# Varying a nanobody against a bacterial thioesterase domain protein

The target is a thioesterase domain-containing protein from a Deltaproteobacteria bacterium. The binding site lies near its N-terminus and consists mainly of helices and their adjoining loops.

Target sequence: MSTPMSELVAQLVKLNPEARASAINAFSGGLDAHLGLRFTWCDQDKVIATLTAQQEHTQVYGLVHGGVYCSMVEAVGSCGSAMRHLPSGRLPVGVKNQTEFRRGVRAGTILTATGIPSETTEDGSTWQVEITDPSGRLCASGRLTTRALPPGTPVGGKALRLPTSGS

The binder is a 119-residue nanobody, numbered sequentially along its chain rather than by an antibody scheme.

Starting sequence: QVQLVESGGGLVQAGGSLRLSCAASGYTSSINNVGWYRQAPGKERELVAGINLRTGDTYYADSVKGRFTISRDNAKNTVYLQMNSLKPEDTAVYYCAANRPGVLGFDYWGQGTQVTVSS

A model of the two together, with the target as the first chain:
Amino acid sequence: MSTPMSELVAQLVKLNPEARASAINAFSGGLDAHLGLRFTWCDQDKVIATLTAQQEHTQVYGLVHGGVYCSMVEAVGSCGSAMRHLPSGRLPVGVKNQTEFRRGVRAGTILTATGIPSETTEDGSTWQVEITDPSGRLCASGRLTTRALPPGTPVGGKALRLPTSGS
Amino acid sequence: QVQLVESGGGLVQAGGSLRLSCAASGYTSSINNVGWYRQAPGKERELVAGINLRTGDTYYADSVKGRFTISRDNAKNTVYLQMNSLKPEDTAVYYCAANRPGVLGFDYWGQGTQVTVSS
Repeated sequence: MSTPMSELVAQLVKLNPEARASAINAFSGGLDAHLGLRFTWCDQDKVIATLTAQQEHTQVYGLVHGGVYCSMVEAVGSCGSAMRHLPSGRLPVGVKNQTEFRRGVRAGTILTATGIPSETTEDGSTWQVEITDPSGRLCASGRLTTRALPPGTPVGGKALRLPTSGS
Repeated sequence: QVQLVESGGGLVQAGGSLRLSCAASGYTSSINNVGWYRQAPGKERELVAGINLRTGDTYYADSVKGRFTISRDNAKNTVYLQMNSLKPEDTAVYYCAANRPGVLGFDYWGQGTQVTVSS
């Protein structure tokens, strides 16, 4: 008679930010796992994830696809929104992703996305995300706005279920 | 549907080792992650280890780090929990659990296997 979501969430909220990131990675799925995104820090005030660019992340000119940057903004912002809203029982969903591309990089580059909150209300939050290369140069910057929905809210004809660990 | 069956539990003296197996059958391509939970009498169930079947990333609770190792054999649809240097505090019913992509939490649970560590 277990409630799988509540048990995993209950464990996650008790962990320090580095351990929480490790748990998130072990239980992630979907696009984040497919892209090779790895969280290294997750709490209410900061989320950090990395992605080592591979050939499959590149577009026709051999640069990392802009959609990969968008996906990193989405994942980091969603994780941060989950840290802010899950304790109150609300389920965040992304509603706007605005990502600006500043610098192209090639396969082999380790990209670091760092997210901080810029606004949080009962109904949602906005997270600012900066993506940097190992030299600290800004490669992309973005903002993810989420809405925090009550559990059981219908989306697509089904009660809302969260993606894995804030993705 | 997926069925999970744990095996490998039993009685062992402190300092000993056991290897638990979580064998999956049915529509196993739908599972993405496997976790091991344990529950001692009168205590809350706790997550002790996890593995991402797509990425290989693992998680270990602080109480078991360095003593427990989670691994997989994809050809057998089986996840293992190697438990070394066992302590009486490790006594519990151990459950494996699995989730599908896009689900936060676990859809499938095994029946549990008892591990008893005597002093």

None of these binders has been made or tested; all structures and binding effects are predicted. Each variant is built on and compared with the current lead, initially the starting design.

## Variant 1: Y59G/V103T/D107A

Does Y59G/V103T/D107A disrupt the binder's association with the target?

Prediction: Yes, severely. In the current lead, Tyr59 of CDR2 rests against the target's Leu15, Ser22 and Ala23, while Val103 and Asp107 of CDR3 make little contact. The variant has no reliable modelled pose. Losing the aromatic ring is a plausible cause, but no replacement is isolated.

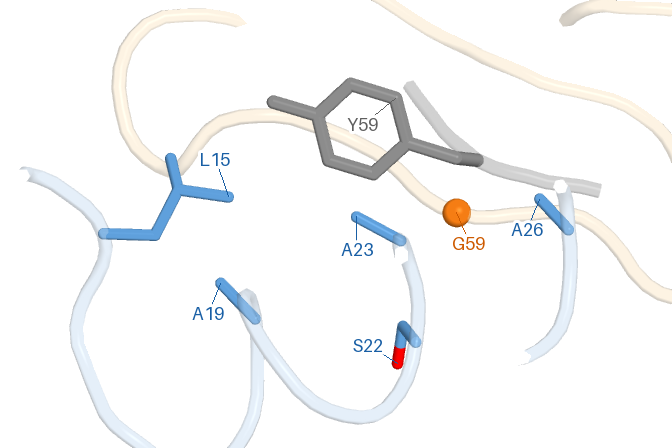
Y59G near the target's Leu15, Ser22 and Ala23, with the old side chain gray, the new one orange and target residues blue. Here and below, any dashes link polar atoms that lie close in one sampled model; a bond that most other predictions lack is treated as absent in the text.

## Variant 2: N52S

Is the N52S variant a stronger or weaker binder than the current lead?

Prediction: Weaker. Asn52 of CDR2 hydrogen-bonds to the backbone of the target's Asn25 and Ser28, and to the Ser28 side chain. Serine, probably too short to bridge them, keeps only the packing and backbone-to-backbone bond with the target's Ala26. New contacts between binder Arg54 and target His34 do not compensate.

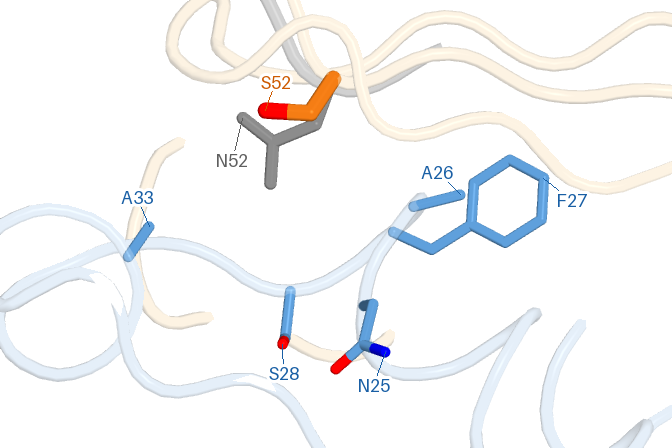
N52S beside the target's Asn25, Ala26 and Ser28.

## Variant 3: T55L/Y59T/R100N

Is the T55L/Y59T/R100N variant a stronger binder than the current lead?

Prediction: No, weaker. In CDR2, Leu55 keeps the contact with the target's Ala33 and adds Gly36 and Arg38, while Thr59 trades Leu15 and Ser22 for Ala26 and Phe27. Position 100 in CDR3 stays unengaged. The binder's Glu44 loses its salt bridge to target Lys14, and Arg45 and Thr58 lose backbone hydrogen bonds. These losses may outweigh the gains, though no single replacement can be blamed.

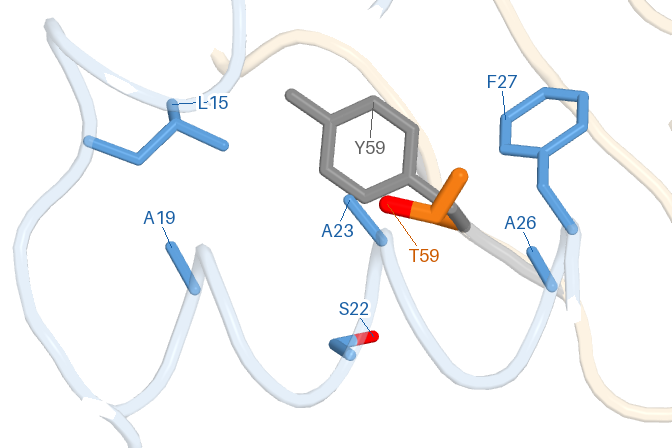
Y59T among the target's Leu15, Ser22, Ala23, Ala26 and Phe27.

## Variant 4: I51A

Could you assess whether I51A makes this a better or a worse binder?

Prediction: Neither; it stays comparable. Isoleucine and alanine at this CDR2 position both merely graze the target's Ala26, so the larger side chain seems to add little. The current lead keeps Ile51.

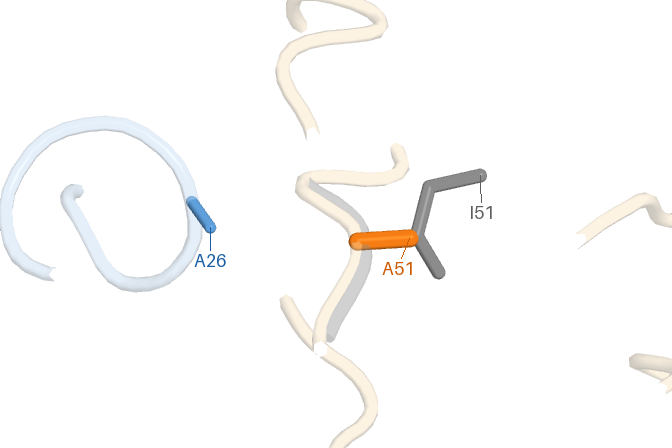
I51A near the target's Ala26.

## Variant 5: R100L

Does R100L disrupt the binder's association with the target?

Prediction: No, association is promoted. Neither arginine nor leucine at this CDR3 position holds a steady target contact, although binder Arg45 gains packing against target Glu7. Removing a positive charge or altering the loop's shape might help, but the contacts do not settle why. This variant becomes the current lead.

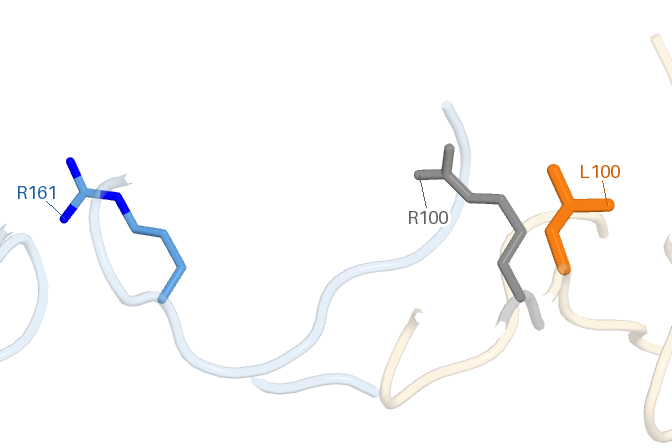
R100L with the target's Arg161.

## Variant 6: Y59S/L104G/G105L

Is the Y59S/L104G/G105L variant a stronger or weaker binder than the current lead?

Prediction: Much weaker. Ser59 still meets the target's Ser22 and Ala23 but no longer reaches Leu15. In CDR3, positions 104 and 105 lose their faint contacts with target Pro163, and 104 also leaves Val9. Binder Arg45 picks up target Met1. Shrinking Tyr59 again accompanies a setback, though moving the loop's flexible glycine could also matter.

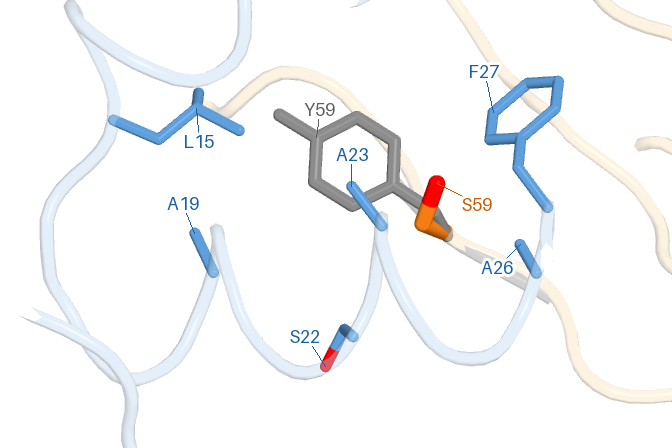
Y59S facing the target's Leu15, Ser22 and Ala23.

## Variant 7: G35R

Is the G35R variant a stronger binder than the current lead?

Prediction: No, far weaker. Gly35 of CDR1 only brushes the target's Phe27, whereas arginine presses against both Leu8 and Phe27. Binder Asn32 gains a hydrogen bond to the Phe27 backbone, but Asn52 loses one to Ser28. A bulky, charged side chain probably suits this hydrophobic patch poorly, despite the added contact.

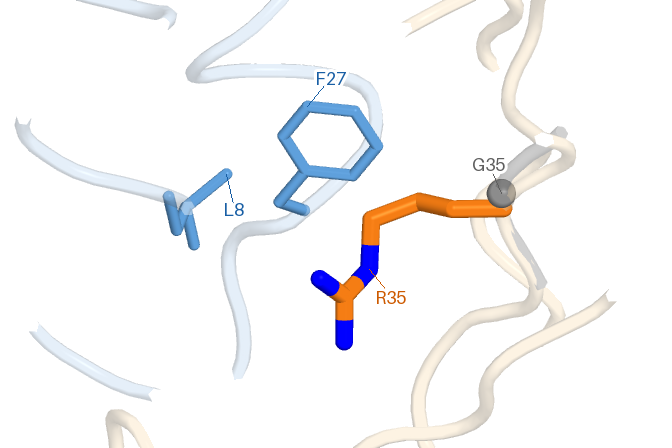
G35R against the target's Leu8 and Phe27.

## Variant 8: G50I

Would you judge that G50I makes this a better or a worse binder?

Prediction: A worse binder. Gly50 of CDR2 lightly touches the target's Ala26 and Phe27. Isoleucine packs against Ala26, and the binder shifts. Its Tyr37 leaves target Glu7, Leu47 leaves Phe27, and Asn52 bonds differently to Ala26. Gains from binder Arg45 (a salt bridge to Glu7) and Asn99 (packing on Phe27) fall short. Glycine likely allows a close approach that a branched side chain obstructs.

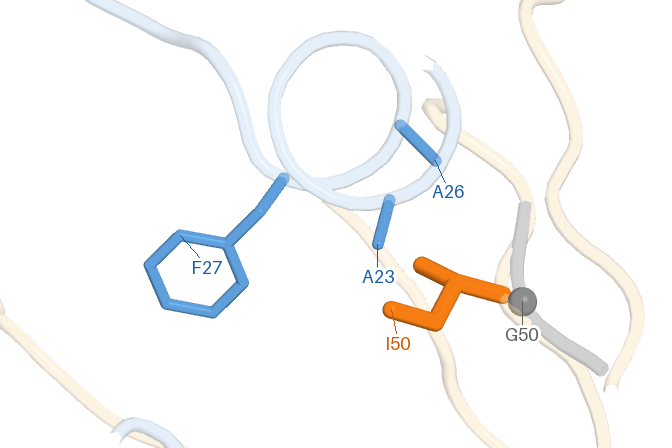
G50I beside the target's Ala23, Ala26 and Phe27.

## Variant 9: D57Y

Does D57Y disrupt the binder's association with the target?

Prediction: No, association is essentially unaffected. Asp57 of CDR2 lies against the target's Asn25 and forms a salt bridge with Arg38. Tyrosine packs against both and hydrogen-bonds to the Gly36 backbone, apparently an even trade for the charge pair. The current lead keeps Asp57.

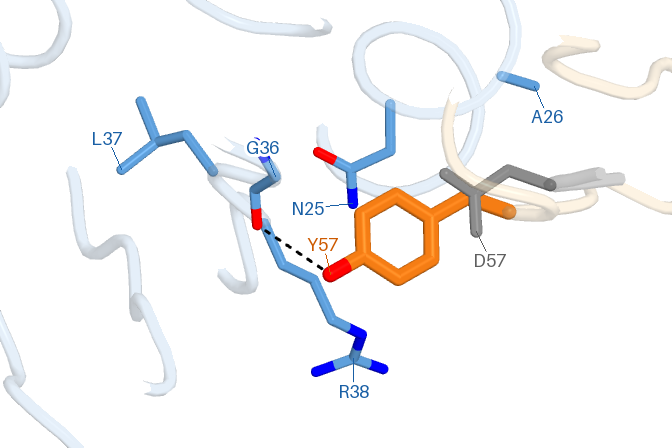
D57Y near the target's Asn25, Gly36 and Arg38.

## Variant 10: N52A

Is the N52A variant a stronger or weaker binder than the current lead?

Prediction: Much weaker. Alanine preserves the contacts with the target's Ala26, but its methyl group cannot replace the amide's hydrogen bonds to Asn25 and Ser28. Binder Leu104 gains packing on target Met5, to little avail. Serine lost the same bonds at less cost; its polarity may have softened the loss.

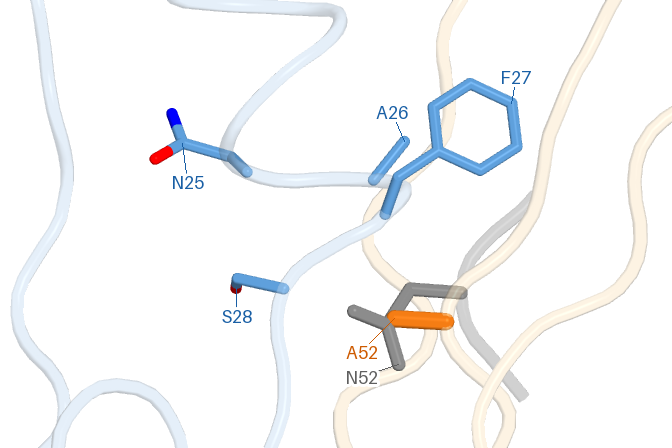
N52A beside the target's Asn25, Ala26 and Ser28.

## Variant 11: N52M/T55E/D107S

Is the N52M/T55E/D107S variant a stronger binder than the current lead?

Prediction: No, far weaker. No dependable pose emerges. Methionine lacks the hydrogen-bonding amide of Asn52, glutamate puts a charge where Thr55 meets the target's nonpolar Ala33, and Asp107 has no steady contact to lose. The other results at position 52 make methionine a suspect, but the effects cannot be separated.

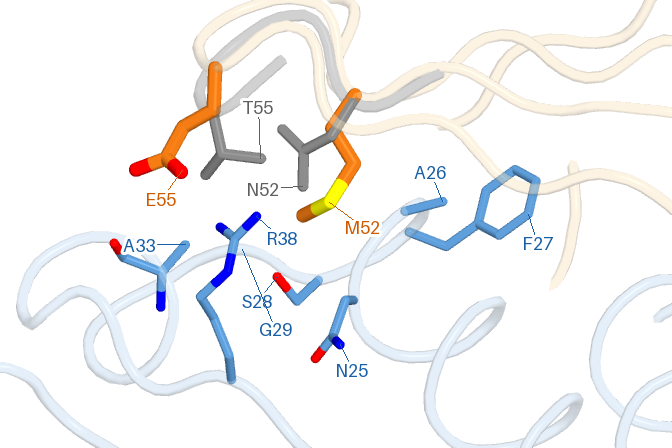
N52M and T55E overlaid on the earlier pose, near the target's Asn25, Ser28, Ala33 and Arg38.

## Variant 12: N52F

Could I ask whether N52F makes this a better or a worse binder?

Prediction: A much worse binder. This replacement alone leaves the model without a trustworthy pose. Phenylalanine cannot reproduce asparagine's bonds to the target's Asn25 and Ser28, and may crowd them too. Smaller and larger residues both fare worse here, suggesting that the amide itself matters.

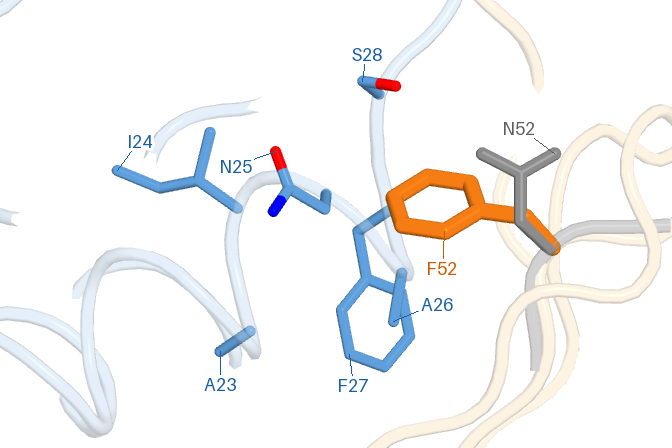
N52F overlaid on the earlier pose, near the target's Asn25, Ala26, Phe27 and Ser28.

## Variant 13: N33D

Does N33D disrupt the binder's association with the target?

Prediction: Yes, severely. Asn33 of CDR1 hydrogen-bonds to the backbone of the target's Ala26 and leans on Phe27. With aspartate, the binder cannot be placed with confidence. The shapes are similar, so the likely trouble is replacing a hydrogen-bond donor with a negative charge beside backbone carbonyls.

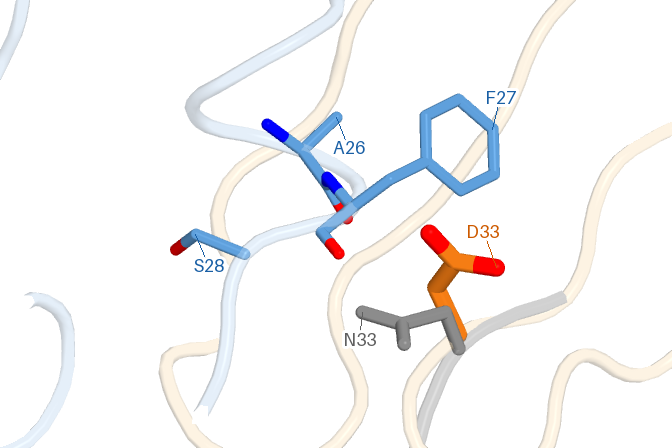
N33D overlaid on the earlier pose, near the target's Ala26, Phe27 and Ser28.

## Variant 14: Y108P

Is the Y108P variant a stronger or weaker binder than the current lead?

Prediction: Stronger. Neither residue at this CDR3 position steadily contacts the target, but the neighboring framework Trp109 gains a hydrogen bond to the backbone of target Ser2. Proline may help indirectly by restraining the end of the loop. This variant, carrying R100L/Y108P, becomes the current lead.

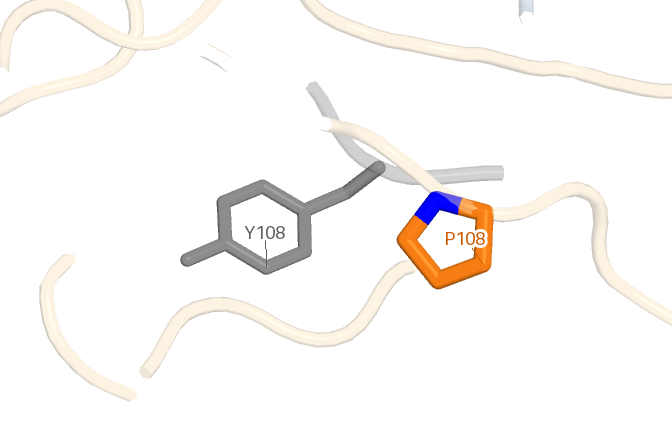
Y108P, with the old binder overlaid on the new pose and no target residue close enough to draw.

## Variant 15: S29G/P101L/P108Y

Is the S29G/P101L/P108Y variant a stronger binder than the current lead?

Prediction: Yes, stronger. Positions 29 in CDR1 and 101 in CDR3 remain out of steady contact, and the restored Tyr108 just grazes the target's Pro4. Elsewhere, binder Asn32 hydrogen-bonds to the backbone of target Ser28, while Leu104 packs on target Met5 and Asp107 bonds to its backbone. Altered loop flexibility could explain this, though no one replacement can be credited. All three are kept.

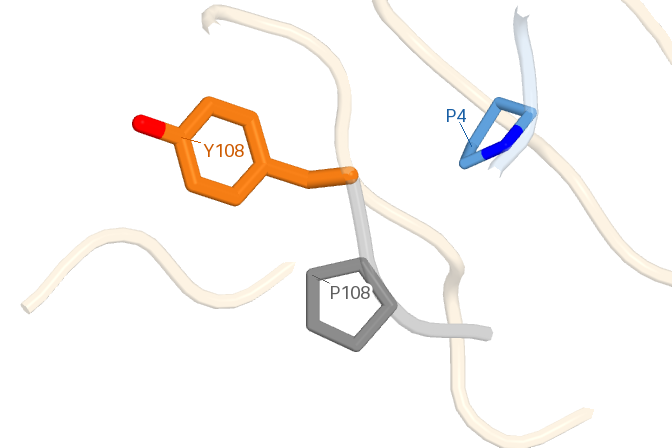
P108Y near the target's Pro4, with the old binder overlaid on the new pose.

## The resulting design

The best design overall is variant 15, which differs from the start by S29G/R100L/P101L. It has a confidently modelled interface and is predicted to bind far better than the starting design.

Final sequence: QVQLVESGGGLVQAGGSLRLSCAASGYTGSINNVGWYRQAPGKERELVAGINLRTGDTYYADSVKGRFTISRDNAKNTVYLQMNSLKPEDTAVYYCAANLLGVLGFDYWGQGTQVTVSS

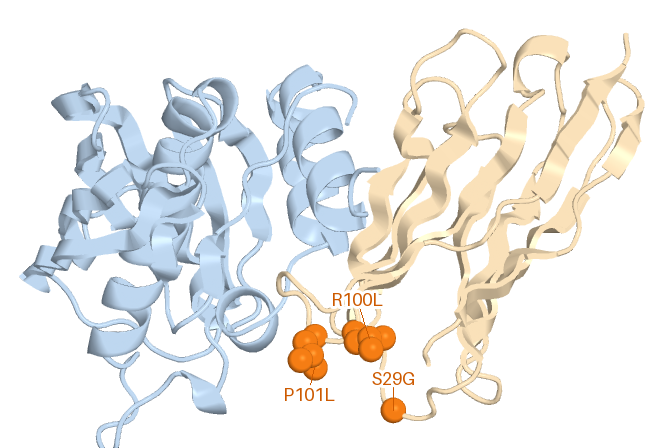
The final complex, with the target pale blue, the binder pale orange and side chains that differ from the start as orange spheres.

## What this target wants from a binder

The predictions favor neutral amides at binder positions 33 and 52, hydrogen-bonding to the target's Asn25–Ser28 stretch, with Asn32 alongside. They favor glycine at 35 and 50, close to the target's Ala26 and Phe27. The large ring of Tyr59, spanning target Leu15 to Ala23, also appears worth keeping, although it is never replaced alone.

The framework shares the modelled interface: Glu44 pairs with target Lys14, while Tyr37, Arg45 and Leu47 cover Glu7, Gln11 and Phe27. Binder Ala97, Leu104, Asp107 and Trp109 engage the target's Ser2–Met5 segment. Position 57 accepts aspartate or tyrosine against target Arg38, and position 51 tolerates alanine.

The predictions argue against replacing Asn52, putting a negative charge at 33, or adding bulk at 35 or 50. The predicted gains come instead from loop positions with little direct target contact, with leucine at 100 the one retained replacement shown to help on its own.